The target is a bacterial carbon monoxide dehydrogenase.

Target sequence: MQVTGKIRVHAPQSDVFAFAQNVALLTQCIEGCRDLQERGDGTYAARIEAQIAFLRMTFNVTVALARVEPPHVLEARITGSPANLAGKVDARATLTLEPVDAGETDVTYALDLSLAGKLGGMGESVFRAKAKEYGDRFAACLRDAVESRQAEKTL

Starting minibinder sequence: DPEAERFFNSALARYGDDPRLLVAKMRAFAERYIARKRRDGEYSEEELREIEEAFEFDINLFAP

This is the structural model for those sequences.
Amino acid sequence: MQVTGKIRVHAPQSDVFAFAQNVALLTQCIEGCRDLQERGDGTYAARIEAQIAFLRMTFNVTVALARVEPPHVLEARITGSPANLAGKVDARATLTLEPVDAGETDVTYALDLSLAGKLGGMGESVFRAKAKEYGDRFAACLRDAVESRQAEKTL
Amino acid sequence: DPEAERFFNSALARYGDDPRLLVAKMRAFAERYIARKRRDGEYSEEELREIEEAFEFDINLFAP
Repeated sequence: MQVTGKIRVHAPQSDVFAFAQNVALLTQCIEGCRDLQERGDGTYAARIEAQIAFLRMTFNVTVALARVEPPHVLEARITGSPANLAGKVDARATLTLEPVDAGETDVTYALDLSLAGKLGGMGESVFRAKAKEYGDRFAACLRDAVESRQAEKTL
Repeated sequence: DPEAERFFNSALARYGDDPRLLVAKMRAFAERYIARKRRDGEYSEEELREIEEAFEFDINLFAP
């Protein structure tokens, strides 16, 4: 299942990419993300709490950068399991940056999600709508954080 | 909805080790909830369908 969104960020592409490449900064924009730990092999461990329908679910995940193509593309693979039921979570999150001009960048996010074959049936529309909400909040947070850093530079 | 969220999360905490019982409890609640909201007229039929889909998504996480 794939969810996409796009947002305009008032900052140069290189500044947006530098922010997005910093996993610790970027995860501050992931709602419900806690206990971020860098591992010795360049991956990260985290817990993500999210409410999708009526259940509040906690996921224990590993995050690994799969593609890093400065200043244009950043892709992460997120794998793990729900803490309180059997199953596997597998996601790919891609940020694609396109310069609009010297001070503006279009950021497209794409989230490709799999939940142990539980998606694609009844309730997929509910899960898709929720994933879109989280993705758009992430994009807005990223925009606000990057733009705040730009404002600090030009005081 | 706080009522449905409280019930489903409570049921998971209490019955999570017994998927058949958990599913039965969730289905019974969902049926009563939809019937009540339909009587009350709080939601349109389309909104009730969306709520039913949300219940079914959560219940199917534990169904065989």

All structures here are computed, so every effect on binding is a prediction rather than a measurement.

How does the Phe57→Arg mutant stack up against the template, the best design so far and for now the starting one?

Prediction: Far behind it. Phe57, in the binder's third helix, rests against the target's Ile52, Gly123 and Phe127. With arginine, no reliable bound arrangement emerges, probably because this nonpolar surface offers nothing to compensate for burying a charge.

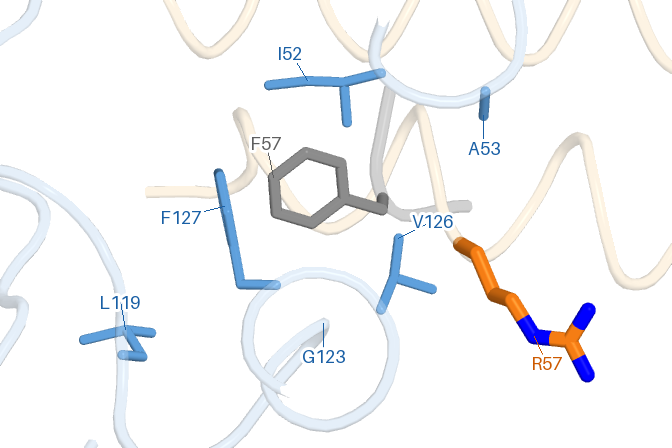
Phe57→Arg near the target's Ile52, Gly123 and Phe127, with the old side chain gray, the new one orange and target residues blue. In every panel, a dashed line is a polar contact in that particular model; the description keeps to bonds found in a majority of the models.

Following Ala54→Glu, how does the binder compare with the template?

Prediction: It binds better. Ala54, also in the third helix, touches the target's Phe54 and Val126. Glutamate keeps both and reaches the target's Ala53, although the binder's Glu56 loses touch with the target's Met122. No salt bridge appears, so the gain may come from the longer side chain covering more surface. This mutant becomes the template.

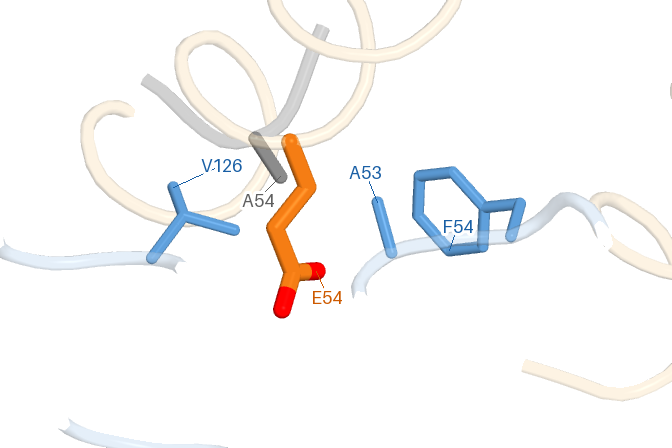
Ala54→Glu with the target's Ala53, Phe54 and Val126.

What consequence does Leu61→Phe have for binding?

Prediction: Binding becomes much weaker. Leu61, late in the third helix, lies against the target's Met57, Leu85 and Lys118. Phenylalanine keeps Met57 and Leu85 but trades Lys118 for Leu119. That modest change hardly explains the loss, though a broad, rigid ring may fit poorly where branched leucine sits well.

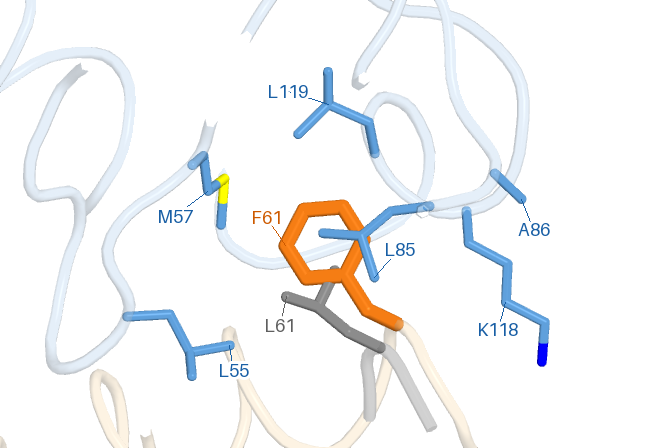
Leu61→Phe with the target's Met57, Leu85, Lys118 and Leu119.

Does the Asp58→Ser mutant gain or lose affinity?

Prediction: It loses a great deal. From the third helix, Asp58 hydrogen-bonds to the backbone of the target's loop residues Phe54 and Leu55, and also leans on Leu55. The serine mutant cannot be placed on the target with confidence. A short, neutral hydroxyl is presumably a poor replacement for a carboxylate accepting bonds from backbone NH groups.

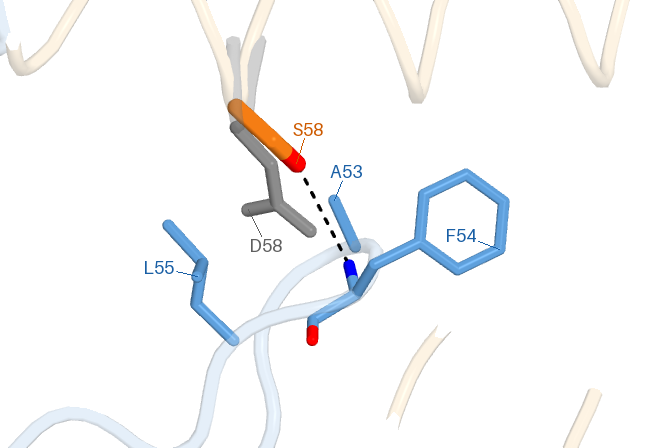
Asp58→Ser beside the target's Ala53, Phe54 and Leu55.

Is binding diminished in the Phe55→Trp mutant?

Prediction: Yes, severely. The binder's Phe55, in the third helix, meets the target's Phe54 in an aromatic pairing. Tryptophan is aromatic too, yet gives no dependable complex. Its larger ring system may crowd the pairing or disturb the binder's own packing.

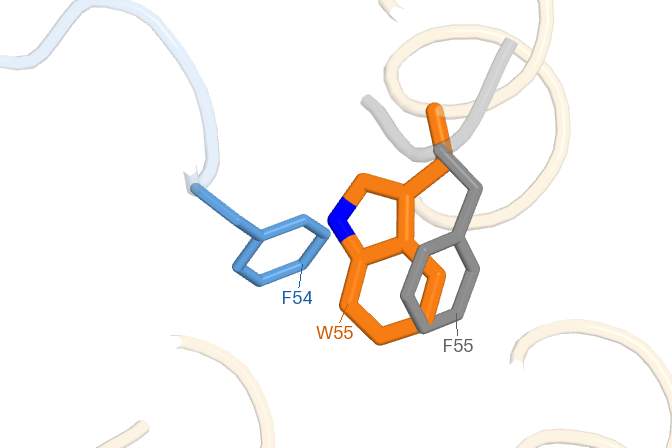
Phe55→Trp, superimposed on the template's pose, with the target's Phe54.

Where does the Asp58→Tyr mutant stand against the template?

Prediction: Far behind it. Tyrosine removes the carboxylate that holds the target's backbone at Phe54 and Leu55, and the binder's position becomes uncertain. Its hydroxyl can form hydrogen bonds, but at the end of a bulky ring it probably cannot serve the same partners.

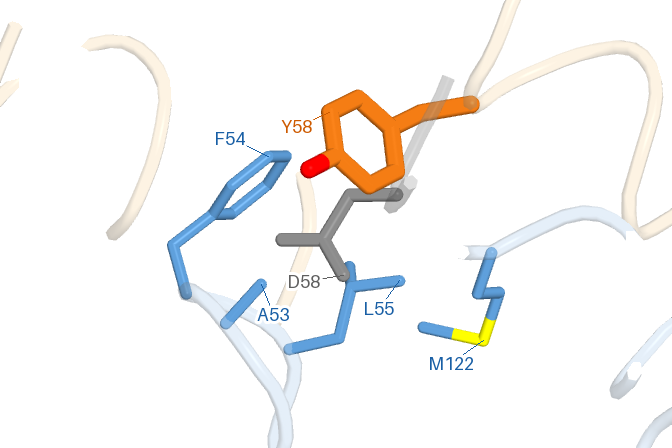
Asp58→Tyr with the target's Ala53, Phe54, Leu55 and Met122.

After Phe55→Tyr, how does binding compare with the template's?

Prediction: It is much worse. The substitution adds only a hydroxyl to the ring that meets the target's Phe54, yet no trustworthy complex results. Taken with tryptophan, this suggests a snug site intolerant of extra bulk or polarity, though the contacts do not reveal which.

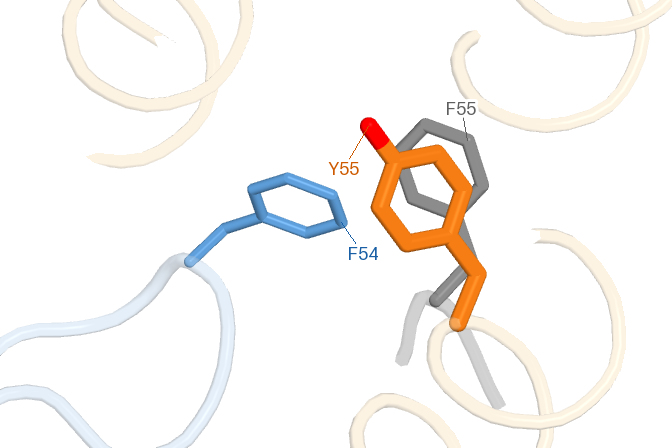
Phe55→Tyr, overlaid on the template's pose, beside the target's Phe54.

What does Asp58→Glu do to binding?

Prediction: It leaves binding about the same. Glutamate preserves the hydrogen bonds to the target's Phe54 and Leu55 backbone and lies against Ala53, Phe54 and Leu55. Elsewhere, the binder's Glu56 and Phe57 pick up the target's Met122 and Leu119, respectively. The binder's Glu5 loses its hydrogen bond to the target's Gln51, and the binder's Leu12 and Met26 leave the target's Leu55. The carboxylate seems to matter more than its exact reach. The template keeps aspartate.

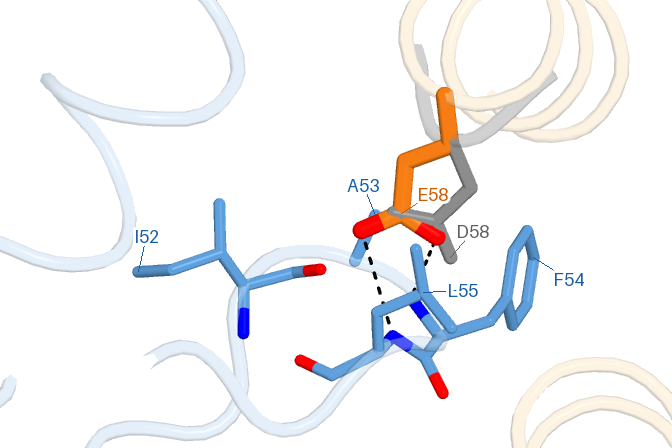
Asp58→Glu with the target's Ile52, Ala53, Phe54 and Leu55.

Is affinity gained or lost with Asn60→Leu?

Prediction: It is lost. Asn60, in the third helix, only grazes the target's Lys118, whereas leucine settles against the target's Met122. The new nonpolar contact does not explain the decline, but a small polar residue may simply suit this edge of the interface better.

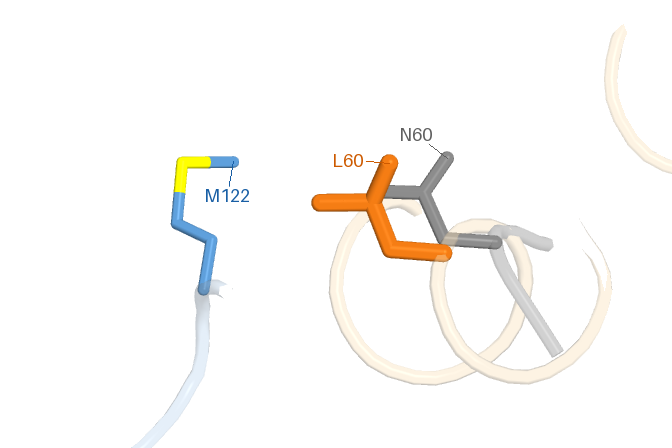
Asn60→Leu next to the target's Met122.

Does Asp58→Leu diminish binding?

Prediction: Yes, greatly. Leucine branches as aspartate does, but its side chain cannot hydrogen-bond to the target's backbone at Phe54 and Leu55, and no convincing bound structure is found. Even among these hydrophobic neighbors, shape alone appears insufficient.

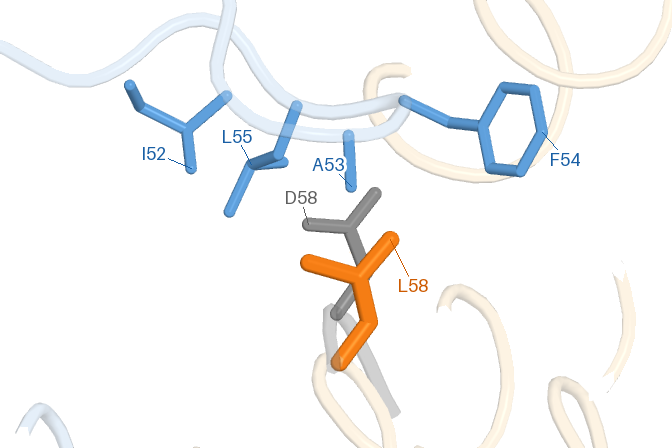
Asp58→Leu with the target's Ile52, Ala53, Phe54 and Leu55.

How does the Phe57→Leu mutant measure up to the template?

Prediction: It falls behind. In the current template, the binder's Phe57 spans the target's Ile52, Ala53, Val126 and Phe127, while leucine reaches only Val126. The binder shifts, its Leu61 leaving the target's Leu85 for Ile52 and Val126, and its Asp58 meeting the target's Ala53. Its Glu5 and Glu54 lose the target's Gln51 and Val126, respectively. Leucine is nonpolar but apparently too small to fill the ring's place.

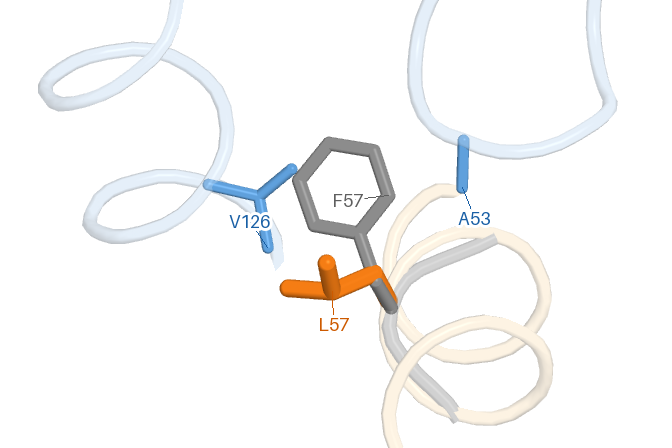
Phe57→Leu, with the template laid onto the mutant's pose, near the target's Ala53 and Val126.

With Leu61→Ala, how well does the binder hold the target relative to the template?

Prediction: Far less well. Alanine removes the branch that touches the target's Met57, Leu85 and Lys118, and no bound arrangement is well supported. Since phenylalanine also fares badly, this position seems to need a side chain of about leucine's size and shape.

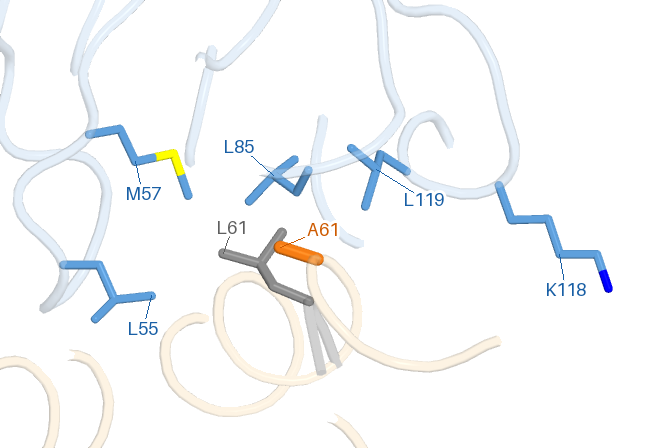
Leu61→Ala with the target's Leu55, Met57, Leu85 and Lys118.

What effect does Leu12→Arg have on binding?

Prediction: Binding becomes stronger. Leu12, in the binder's first helix, touches the target's Leu55. Arginine keeps that contact and adds a hydrogen bond to the backbone of the target's Arg56. Its hydrocarbon stem plausibly does leucine's job while its tip donates to a carbonyl. The substitution joins Ala54→Glu in the template.

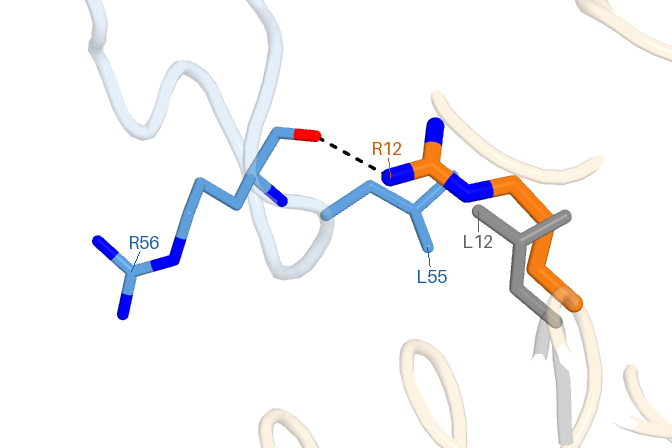
Leu12→Arg with the target's Leu55 and Arg56.

Does the Phe57→Lys mutant gain or lose affinity against this template?

Prediction: It loses heavily. The binder's Phe57 here covers the target's Ile52, Ala53, Gly123 and Val126, and with lysine the complex cannot be modelled reliably. As with arginine, a flexible, charged chain seems a poor match for this hydrophobic patch.

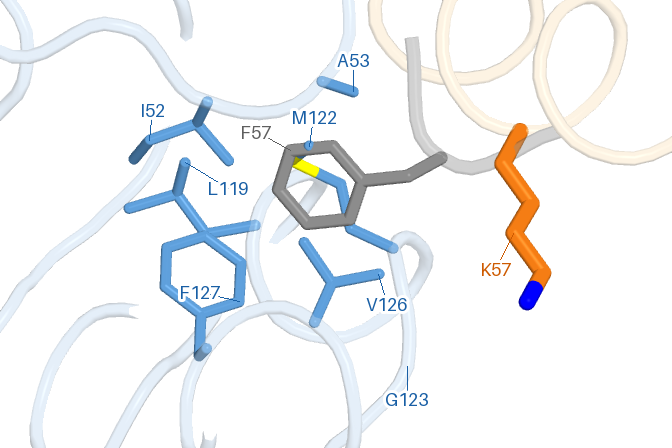
Phe57→Lys among the target's Ile52, Ala53, Gly123, Val126 and Phe127.

Is binding reduced in the Asp58→Arg mutant?

Prediction: Yes, sharply. The hydrogen-bond acceptor facing the target's Phe54 and Leu55 backbone gives way to a long, positive donor, and the binder finds no credible placement. Backbone NH groups would gain nothing from such a partner, which fits with only glutamate standing in for aspartate.

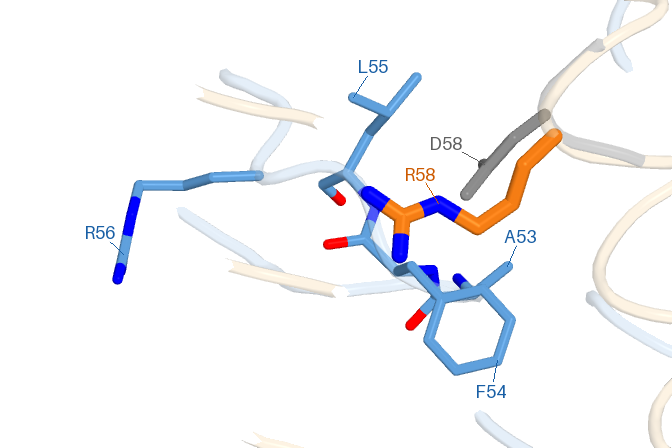
Asp58→Arg, superimposed on the template's pose, with the target's Phe54, Leu55 and Arg56.

How does the Phe57→Tyr mutant stack up against the template?

Prediction: Roughly level. Tyrosine retains the ring's contacts with the target's Ile52, Ala53, Gly123 and Val126, and also touches Leu119 and hydrogen-bonds to its backbone. Meanwhile, the binder's Glu54 loses the target's Val126. The aromatic ring appears to be what counts, with no net benefit from the hydroxyl, and the template keeps phenylalanine.

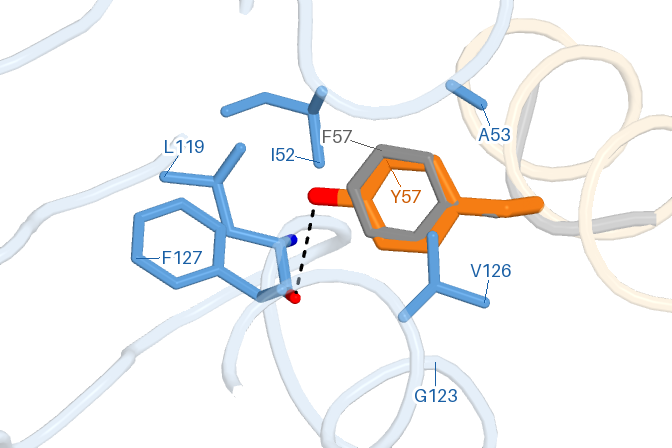
Phe57→Tyr with the target's Ile52, Ala53, Leu119, Gly123 and Val126.

Following Ala4→Pro, how does the binder compare with the template?

Prediction: It binds better. Both residues touch the target's Phe54 from the start of the first helix. The binder's Asn9 gains contact with the target's Arg56, while the binder's Met26 loses the target's Leu55. These changes do not clearly explain the gain, but proline is often tolerated in a helix's first turn and may stiffen it. The template takes up this substitution.

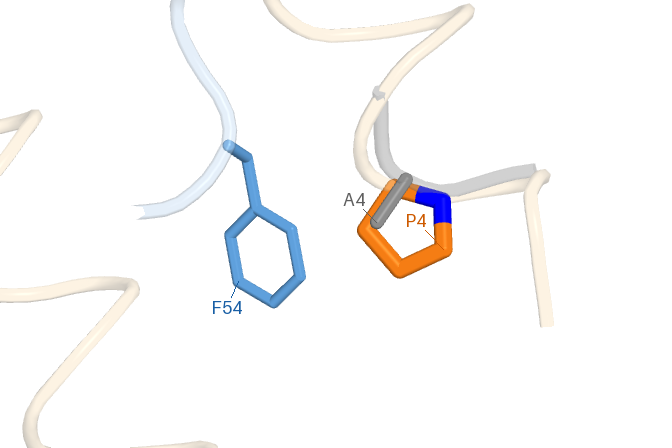
Ala4→Pro beside the target's Phe54.

What consequence does Asn60→Trp have for binding?

Prediction: Binding becomes much weaker. Where asparagine just brushes the target's Lys118, tryptophan hydrogen-bonds to it and spreads over Lys118, Gly121 and Met122. The binder's Ile51 also reaches the target's Phe54. However, the binder's Glu54 loses the target's Val126, and its Asp58 loses the hydrogen bond to the target's Leu55 backbone. Bulk at the edge may pull the binder away from more valuable central interactions.

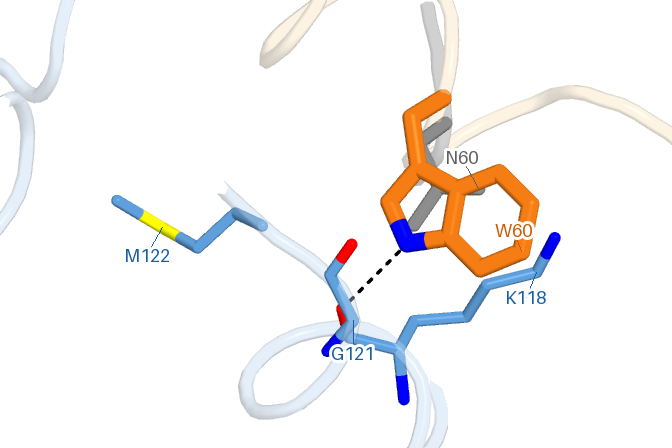
Asn60→Trp with the target's Lys118, Gly121 and Met122.

The best design overall carries Ala4→Pro/Leu12→Arg/Ala54→Glu. It is predicted to bind far better than the starting design, and its interface is modelled with confidence.

Final sequence: DPEPERFFNSARARYGDDPRLLVAKMRAFAERYIARKRRDGEYSEEELREIEEEFEFDINLFAP

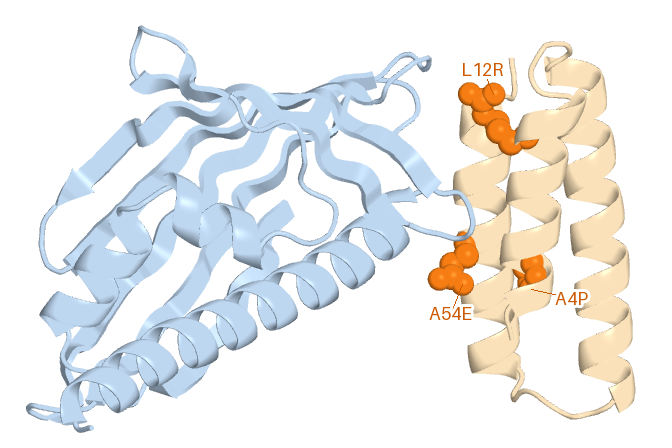
The final complex, with the target pale blue, the binder pale orange and the side chains of Ala4→Pro/Leu12→Arg/Ala54→Glu as orange spheres.

What, then, does this target want from a binder? The predictions favor enclosing its Phe54–Leu55 loop with nonpolar side chains while hydrogen-bonding to the loop's backbone. On the binder, that means a carboxylate at position 58, phenylalanine at 55, phenylalanine or tyrosine at 57 and leucine at 61. The binder's Phe8, Asn9 and Phe62 also line the loop, though their importance is untested.

Around this core, the predictions favor binder residues Pro4, Glu54 and Arg12. The last still touches the target's Leu55 in the final model, although its hydrogen bond to the target's backbone is no longer seen.

On the binder, they disfavor removing the carboxylate at 58, putting a positive charge or a smaller aliphatic residue at 57, enlarging the ring at 55, resizing 61, or replacing Asn60 with a larger hydrophobic residue. Added contacts seem to help only when the central ring packing and backbone hydrogen bonds stay intact.